Antibody Fv design against a putative Pseudomonas acyl carrier protein

A tryptophan near the end of a helix was the landmark of this site on a putative acyl carrier protein from Pseudomonas, a largely helical target. No experiments lay behind this work: the structures and the effects on binding were all computational predictions.

Target sequence: MDKKTTIKHWLVAYIADLVGIDQAEVAQDVPFSTFGLDSAAVIGMTGDLSDWLSTEIDPTVVYEHPTIEALATHAWEASETAAA

Starting Fv: VH: DVQLQESGPSLVKPSQTLSLTCSVTGDSITSNYWSWIRKFPGNRLEYMGYVKQSGGTVYNPSLKSRISITRDTSKNQYYLDLNSVTTEDTATYYCANYGPEYWGQGTLVTVSA VL: DIVLTQSPATLSVTPGNSVSLSCRASQSILNFLHWYQQKSHESPRLLIKYASELESGIPSRFSGSGSGTDFTLSINSVETEDFGMYFCQQEGGNLLTFGGGTKLEIK

The two are predicted to dock like this:
Amino acid sequence: MDKKTTIKHWLVAYIADLVGIDQAEVAQDVPFSTFGLDSAAVIGMTGDLSDWLSTEIDPTVVYEHPTIEALATHAWEASETAAA
Amino acid sequence: DVQLQESGPSLVKPSQTLSLTCSVTGDSITSNYWSWIRKFPGNRLEYMGYVKQSGGTVYNPSLKSRISITRDTSKNQYYLDLNSVTTEDTATYYCANYGPEYWGQGTLVTVSA
Amino acid sequence: DIVLTQSPATLSVTPGNSVSLSCRASQSILNFLHWYQQKSHESPRLLIKYASELESGIPSRFSGSGSGTDFTLSINSVETEDFGMYFCQQEGGNLLTFGGGTKLEIK
Repeated sequence: MDKKTTIKHWLVAYIADLVGIDQAEVAQDVPFSTFGLDSAAVIGMTGDLSDWLSTEIDPTVVYEHPTIEALATHAWEASETAAA
Repeated sequence: DVQLQESGPSLVKPSQTLSLTCSVTGDSITSNYWSWIRKFPGNRLEYMGYVKQSGGTVYNPSLKSRISITRDTSKNQYYLDLNSVTTEDTATYYCANYGPEYWGQGTLVTVSA
Repeated sequence: DIVLTQSPATLSVTPGNSVSLSCRASQSILNFLHWYQQKSHESPRLLIKYASELESGIPSRFSGSGSGTDFTLSINSVETEDFGMYFCQQEGGNLLTFGGGTKLEIK
């Protein structure tokens, strides 16, 4: 169990619950729009991720990081530099 | 294989600082997150905090005013300092990775006059 | 902060019988719940990850279930080496916490 893997698991569980699908069906390397999520849903998810990590994450980063893998990597890097 | 070993005093007087060392072999100290966990008499576990790969720290809020976790990358060691101890800090102290998945053997520290 | 409540505090069982140990979270933690075993004079051992994933090397008589707030560790046909303490642990985004533990003892 490492931190970036934990963040990926969180995003998978979040999307699976939000969309109503099994976690095994949540591909980590496809755009969030693949799951039918609109911009508001993705921005809300990023805000919830920021709260869960206690780390400031600008919600607009999803436009540069539109997959679970990319967002998790960005969030992990942000958490590394955040003051506790 | 990753191995962790705690070292330090087994007896500390009240109001002093409890200082422990964790020696890590089989992994670089900067390649993982490293934590301190303690078990009280009565079998309660407490996750005390951890040091990130960046060197930043996260502490249990109940300890935040008293705890410091630091590391020395040249020695591949990380440390616990717990200030102003009381008898309620008597516990077995473990070093471990973040999760934790790998634990040291634990070292009993008794706080007594 | 998230509080984990384990019940019962002590569970007495005759070897060969099956048991279930409960862990309840004060708020939803999705499946971010792990189970540990600690025998006397040993370091804790990870049994179950993410509520239901059996850790490599752990006997199949151990299983985990639940999500959200209610979680269960089940041991089918308890063996004498299974007696000891069992802890649940939640993995938060920033902080990790343990439950109070359940002592499994011989009846």

H: and L: mark the antibody's heavy and light chains, each numbered sequentially, and residues without a prefix belong to the target. That tryptophan, Trp52, lay against L:Phe32, as did Thr6, His9 and Trp10. H:Tyr33 and CDR-H2 gathered around Glu80, while CDR-H3 reached Met1 and Lys3. Each step was compared with the baseline, the best design up to that point.

Step 1. H:Y50H and L:G92F together left computed binding about level. L:Gly92 had only grazed Trp52, whereas the phenylalanine packed against it and made a backbone hydrogen bond. H:His50 lost the tyrosine's faint touch on Lys3, and the hydrogen bonds from H:Tyr98 and L:Gly93 to that lysine disappeared. Gains and losses may have cancelled, and the starting design remained the baseline.

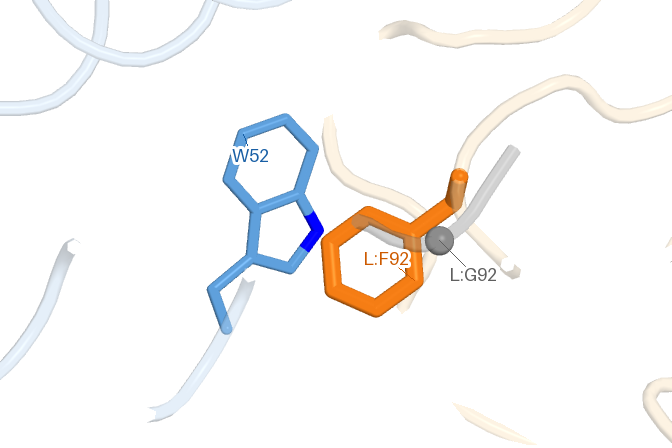
L:G92F beside Trp52, with the old side chain gray, the new one orange and target residues blue. Throughout, dashed lines are the polar contacts of just the one model drawn; the discussion ignores those that don't recur across predictions.

Step 2. With L:Y50F and L:G93A, computed binding went down. The phenylalanine kept the tyrosine's contact with His9 and added Met1. The alanine, however, gave up the glycine's backbone hydrogen bond to Lys3 and merely brushed Trp52. Either swap could have been responsible, and neither was kept.

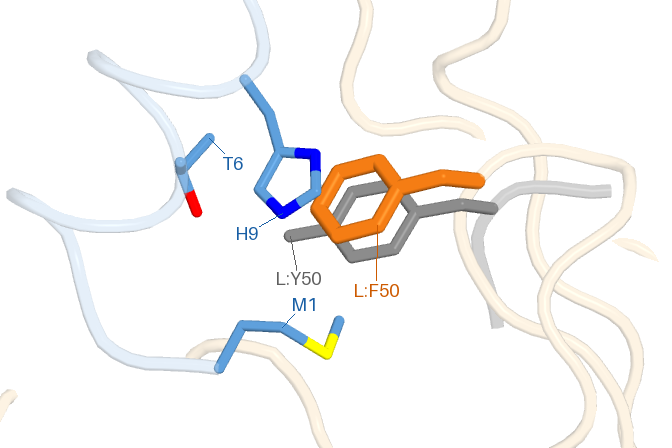
L:Y50F with Met1, Thr6 and His9.

Step 3. L:G93Y alone lowered computed binding. The new ring rested on Trp52, but the backbone bond to Lys3 was gone. Since that bond had been lost without net cost in step 1, CDR-L3 may also have needed glycine's small size or flexibility here. The glycine stayed.

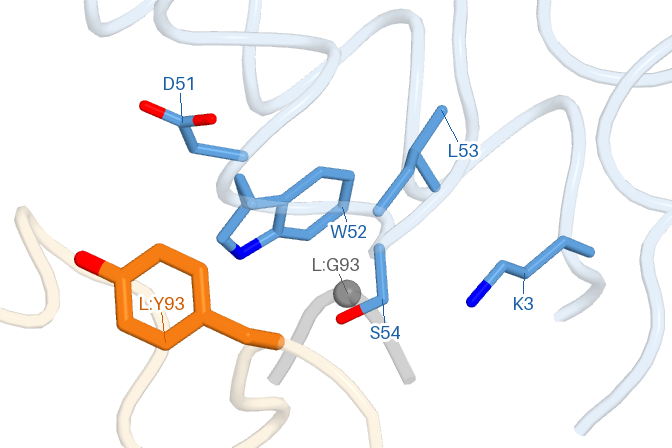
L:G93Y with Lys3 and the stretch from Asp51 to Ser54.

Step 4. The single swap L:Y50N sent computed binding sharply down. The tyrosine had lain against His9, but with asparagine the complex could not be placed reliably. A short polar side chain was probably a poor substitute for that broad packing surface, and it was discarded.

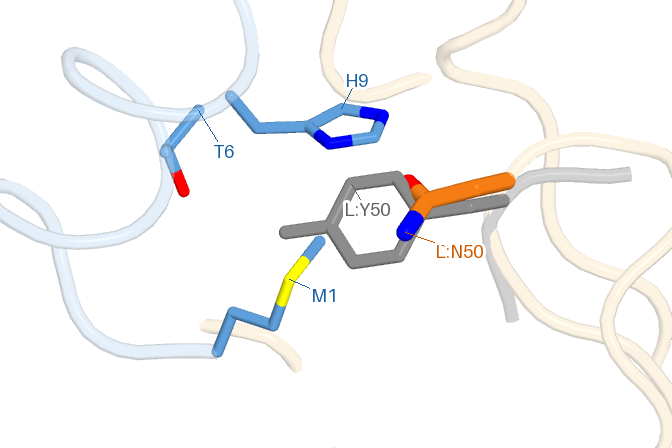
L:Y50N with Met1, Thr6 and His9.

Step 5. Pairing H:Y33W with H:G99D also brought a steep fall in computed binding. H:Tyr33 had packed against Lys3 and Glu80 and hydrogen-bonded to Trp76 and Glu80, while H:Gly99 had just reached Met1. No dependable pose emerged to show whether the larger ring or the new charge was at fault, and both were dropped.

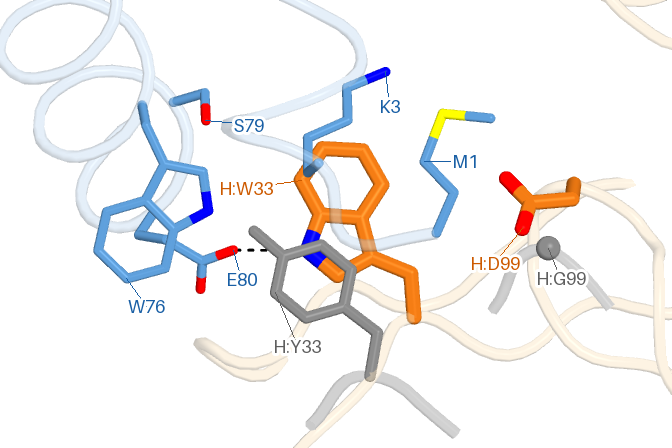
H:Y33W and H:G99D with Met1, Lys3, Trp76 and Glu80.

Step 6. H:Y33E with L:E91Q raised computed binding. The local contacts did not explain this: H:Glu33 surrendered the tyrosine's interactions and sat near the like-charged Glu80, and L:Gln91 still touched Thr6 but without a hydrogen bond. Elsewhere, H:Tyr50 replaced H:Tyr98 and L:Gly93 as the hydrogen-bond partner of Lys3, and H:Tyr98 settled against Asp2. Moving a negative charge may have suited the lysine better. Both swaps entered the baseline.

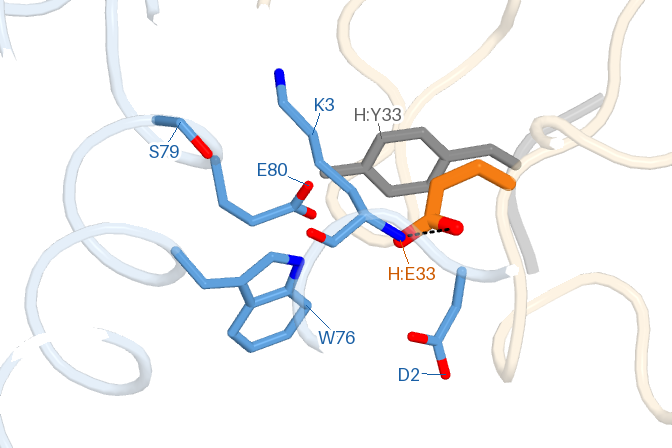
H:Y33E with Asp2, Lys3, Trp76 and Glu80.

Step 7. After H:S54Y and L:Y50I, computed binding was essentially unchanged. H:Tyr54 traded the serine's hydrogen bonds with Glu80 for one to Glu77, and packed against Glu80 and Thr81. L:Ile50 held Met1 but lost His9. Met1 also slipped away from H:Glu101 and L:Lys49, although H:Glu33 and L:Gln91 found new hydrogen bonds. The exchange appeared even, so the baseline stood.

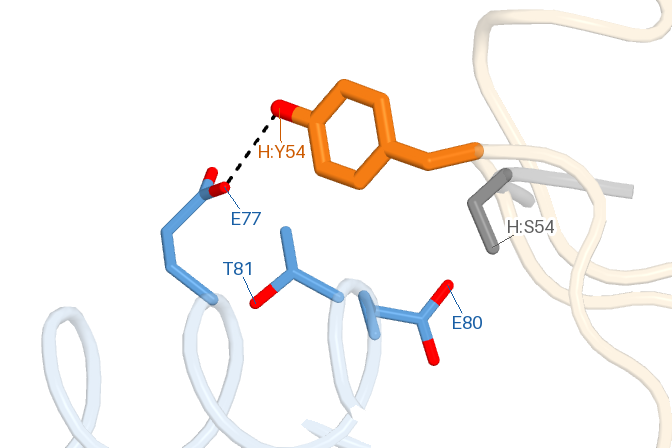
H:S54Y with Glu77, Glu80 and Thr81.

Step 8. Computed binding dropped a long way with H:E101L and L:G93F. The glutamate had packed against Met1 and hydrogen-bonded to its backbone, whereas leucine, with no polar group in its side chain, found no lasting partner. L:Phe93 hardly reached Trp52, adding little over the glycine. Both swaps plausibly contributed, and neither was retained.

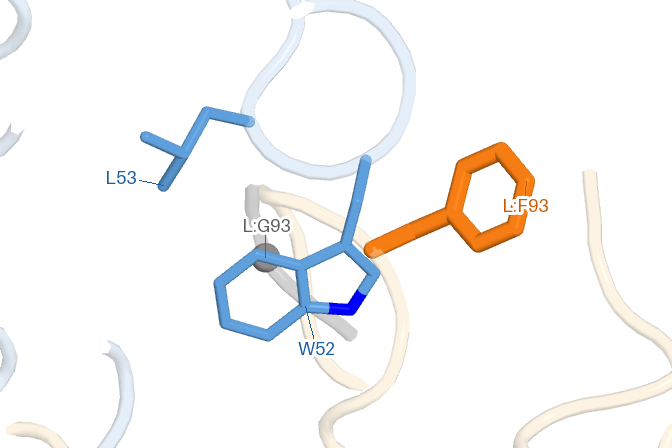
L:G93F with Trp52 and Leu53.

Step 9. H:T57L combined with L:Y50G took computed binding far down. H:Leu57 only skimmed Ala84, as the threonine had. Removing the L:Tyr50 side chain erased its packing on Met1 and His9, and neighboring L:Lys49 lost Met1 too. The missing ring was the likelier cause, in keeping with step 4, and the pair was set aside.

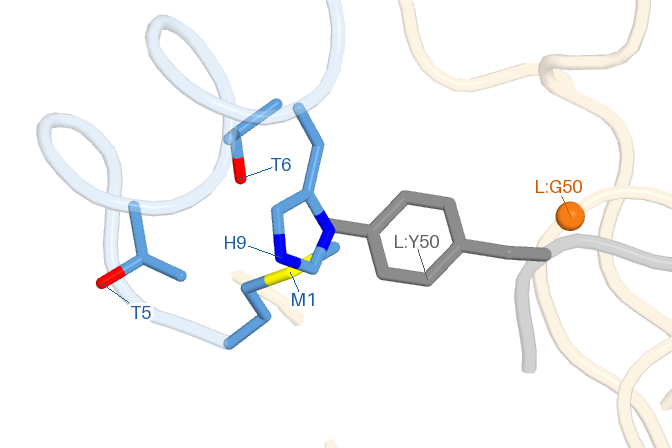
L:Y50G with Met1, Thr5, Thr6 and His9.

Step 10. H:S54Y returned, this time with L:Y50P, and computed binding went down. H:Tyr54 lay against Trp76 and Glu80 and kept the serine's backbone hydrogen bond to Glu80. The proline abandoned Met1 and His9 for a glancing contact with Gln23. As step 7 had the same heavy-chain swap, proline seemed to suit this position less than isoleucine. Nothing was carried forward.

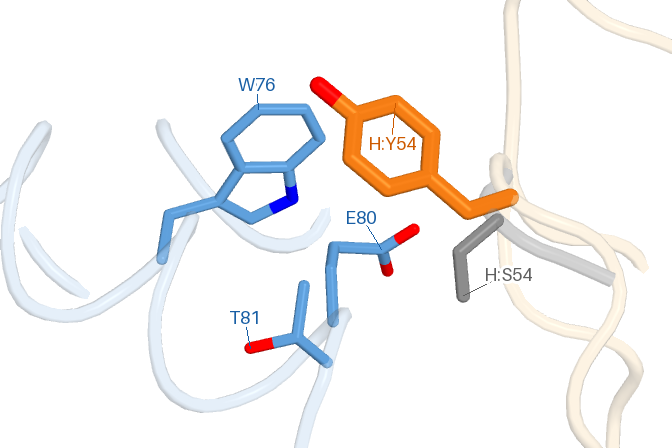
H:S54Y with Trp76, Glu80 and Thr81.

Step 11. A large decline in computed binding followed H:Q53L and L:N94K. H:Gln53 had rested on Trp76 with its backbone bonded to Glu80, and L:Asn94 had touched the target's Ser54. The variant's position on the target was too uncertain to trace the cause, and the baseline was left alone.

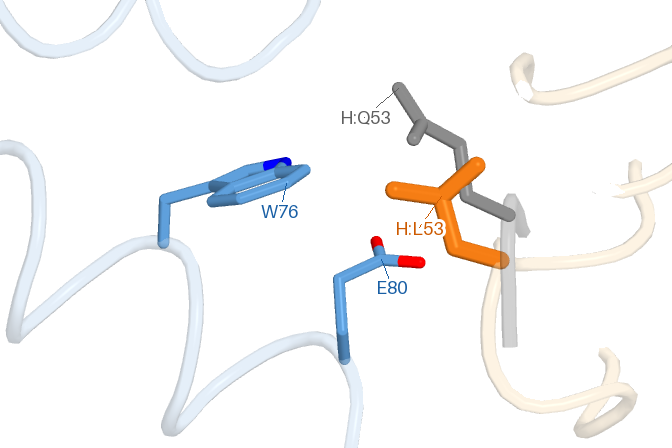
H:Q53L with Trp76 and Glu80.

Step 12. With H:S54R and L:N31D, computed binding went up. The arginine kept the backbone hydrogen bond to Glu80 and laid its long side chain against Trp76 and Glu80, bringing positive charge to an acidic patch. L:Asn31 had made only marginal contacts, but the aspartate packed against His9 and hydrogen-bonded to both His9 and Gln23. Either could have driven the gain, and both joined the baseline.

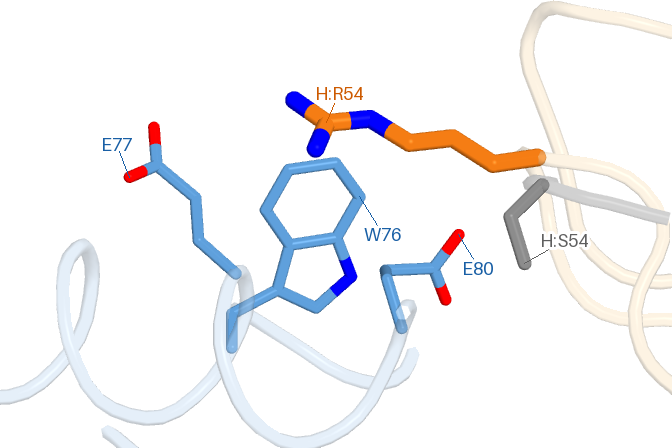
H:S54R with Trp76, Glu77 and Glu80.

Step 13. H:K52F and H:R54Y cut computed binding severely. H:Lys52 had packed against Glu80 and hydrogen-bonded to the backbone of Ser79 and Ala82, which phenylalanine could not do. No trustworthy pose was found. Tyrosine at this second position had been accommodated in step 7, so suspicion fell on the lost lysine, or on losing both positive charges at once. The basic residues stayed.

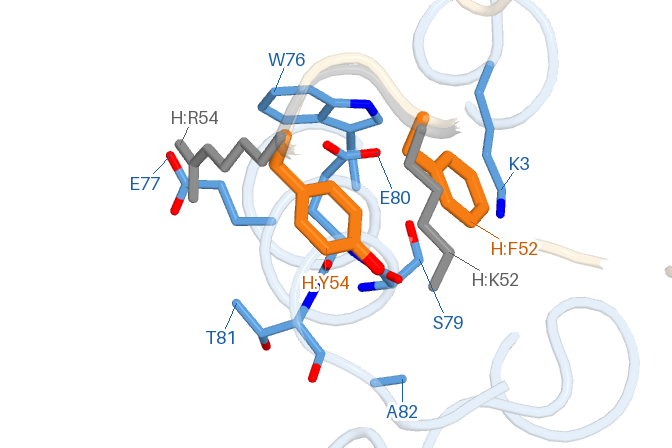
H:K52F and H:R54Y, laid onto the earlier design's pose, with Trp76, Ser79, Glu80 and Ala82.

Step 14. Computed binding went down heavily with H:E33Y and L:D31I. The restored tyrosine regained its original contacts in place of the glutamate's bond to the Lys3 backbone, but H:Tyr50, H:Lys52 and H:Arg54 each lost an interaction. L:Ile31 touched Ala13 and forfeited the hydrogen bonds to His9 and Gln23. The two effects could not be separated, and both acidic residues were kept.

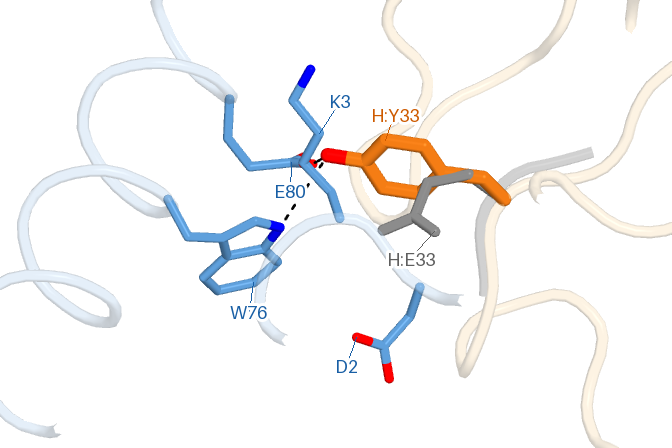
H:E33Y with Asp2, Lys3, Trp76 and Glu80.

Step 15. L:F32M, on its own, drove computed binding sharply up. Methionine touched the same residues as phenylalanine: Thr6, His9, Trp10 and Trp52. Around it, L:Leu30 reached Tyr14, and the backbones of L:Gln91 and L:Gly93 hydrogen-bonded to Trp52, although H:Glu101 lost its packing on Met1. The slimmer, flexible side chain probably let the light-chain loops seat more closely. This became the baseline.

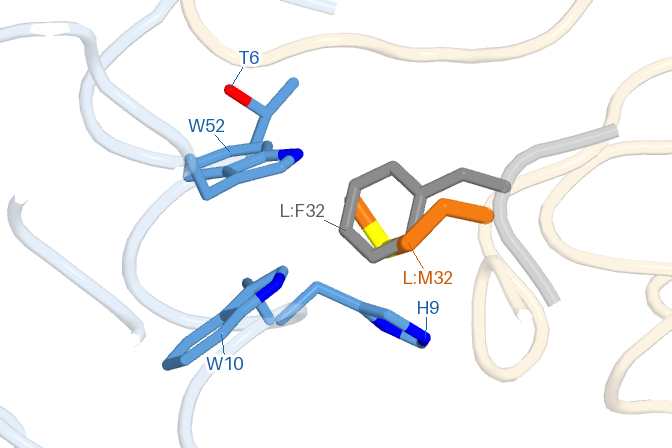
L:F32M with Thr6, His9, Trp10 and Trp52.

Step 16. H:E101M alone pulled computed binding far down. The glutamate had hydrogen-bonded to the Met1 backbone, and without it the complex had no convincing arrangement. Together with the leucine of step 8, this suggested that a carboxylate suited the target's amino terminus better than a hydrophobic group. The swap was rejected.

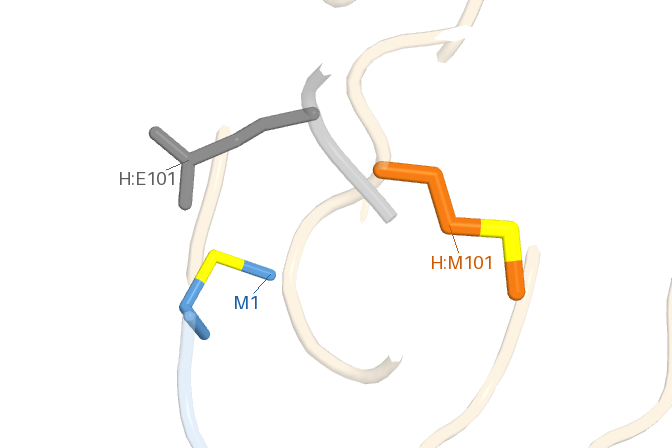
H:E101M, laid onto the earlier design's pose, with Met1.

Step 17. With H:K52L and L:N94K, computed binding fell steeply. H:Leu52 left the Ser79 to Ala82 segment for Asp17, and L:Lys94 moved from the target's Ser54 to make a backbone hydrogen bond with Asp22. L:Met32 also lost Thr6. Such distant partners implied that the antibody had shifted to another pose, and neither swap was adopted.

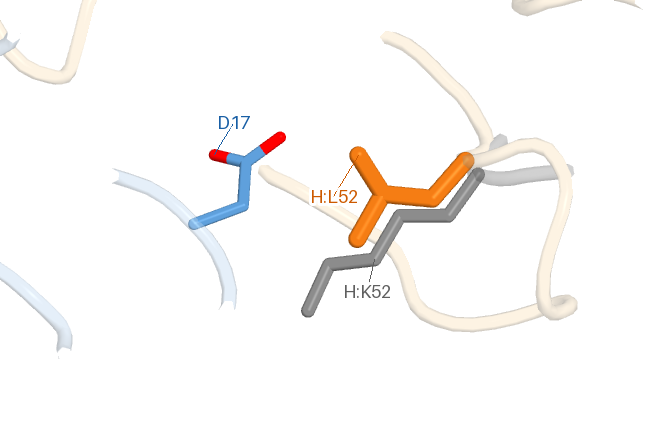
H:K52L with Asp17, the old binder laid onto the new pose.

Step 18. H:K52L paired with H:G99P likewise produced a large drop in computed binding, with no reliable pose. Leucine could not reproduce the lysine's hydrogen bonds. H:Gly99 had bonded backbone to backbone with Met1, an arrangement that proline, rigid and lacking an amide hydrogen, might have disrupted. The baseline held.

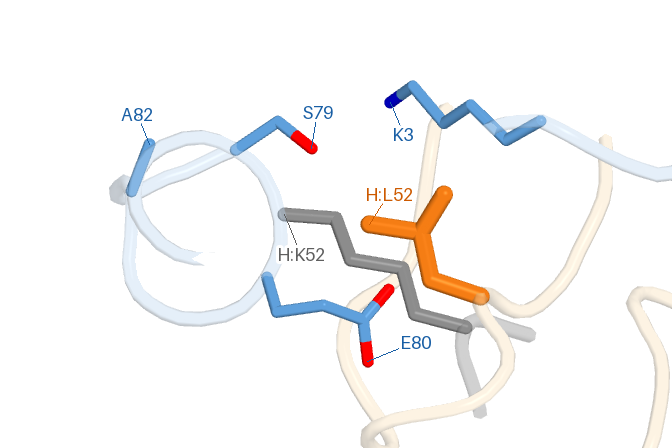
H:K52L, laid onto the earlier design's pose, with Lys3, Ser79, Glu80 and Ala82.

The best design was that of step 15, carrying H:Y33E, H:S54R, L:N31D, L:F32M and L:E91Q. Its computed binding was far above that of the start, and its interface was predicted with confidence.

Final Fv: VH: DVQLQESGPSLVKPSQTLSLTCSVTGDSITSNEWSWIRKFPGNRLEYMGYVKQRGGTVYNPSLKSRISITRDTSKNQYYLDLNSVTTEDTATYYCANYGPEYWGQGTLVTVSA VL: DIVLTQSPATLSVTPGNSVSLSCRASQSILDMLHWYQQKSHESPRLLIKYASELESGIPSRFSGSGSGTDFTLSINSVETEDFGMYFCQQQGGNLLTFGGGTKLEIK

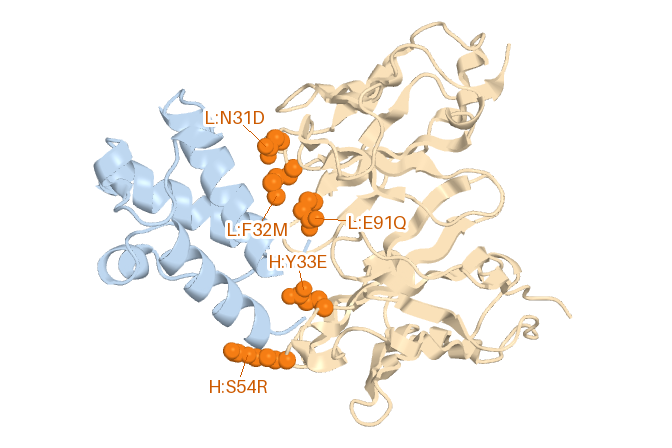
The final complex, with the target pale blue, the binder pale orange and the side chains that differ from the start as orange spheres.

On the light chain, the predictions favored flexible, hydrophobic L:Met32 among Thr6, His9, Trp10 and Trp52, the clearest gain from a single swap. They also favored glycine at L:93 beside Trp52 and a substantial packing side chain, such as tyrosine, at L:50 against Met1 and His9. L:Asp31 supplied polar contacts to His9 and Gln23.

On the heavy chain, they favored acidic H:Glu101 and small H:Gly99 at the amino terminus, H:Glu33 and H:Tyr50 at Lys3, and basic H:Lys52 and H:Arg54 around Glu80. Support for H:Glu33, H:Arg54, L:Asp31 and L:Gln91 came only from paired swaps, as did that for H:Lys52 and H:Gly99. The changes to avoid, on these predictions, were larger residues at L:93, asparagine, glycine or proline at L:50, and hydrophobic replacements for H:Lys52 or H:Glu101.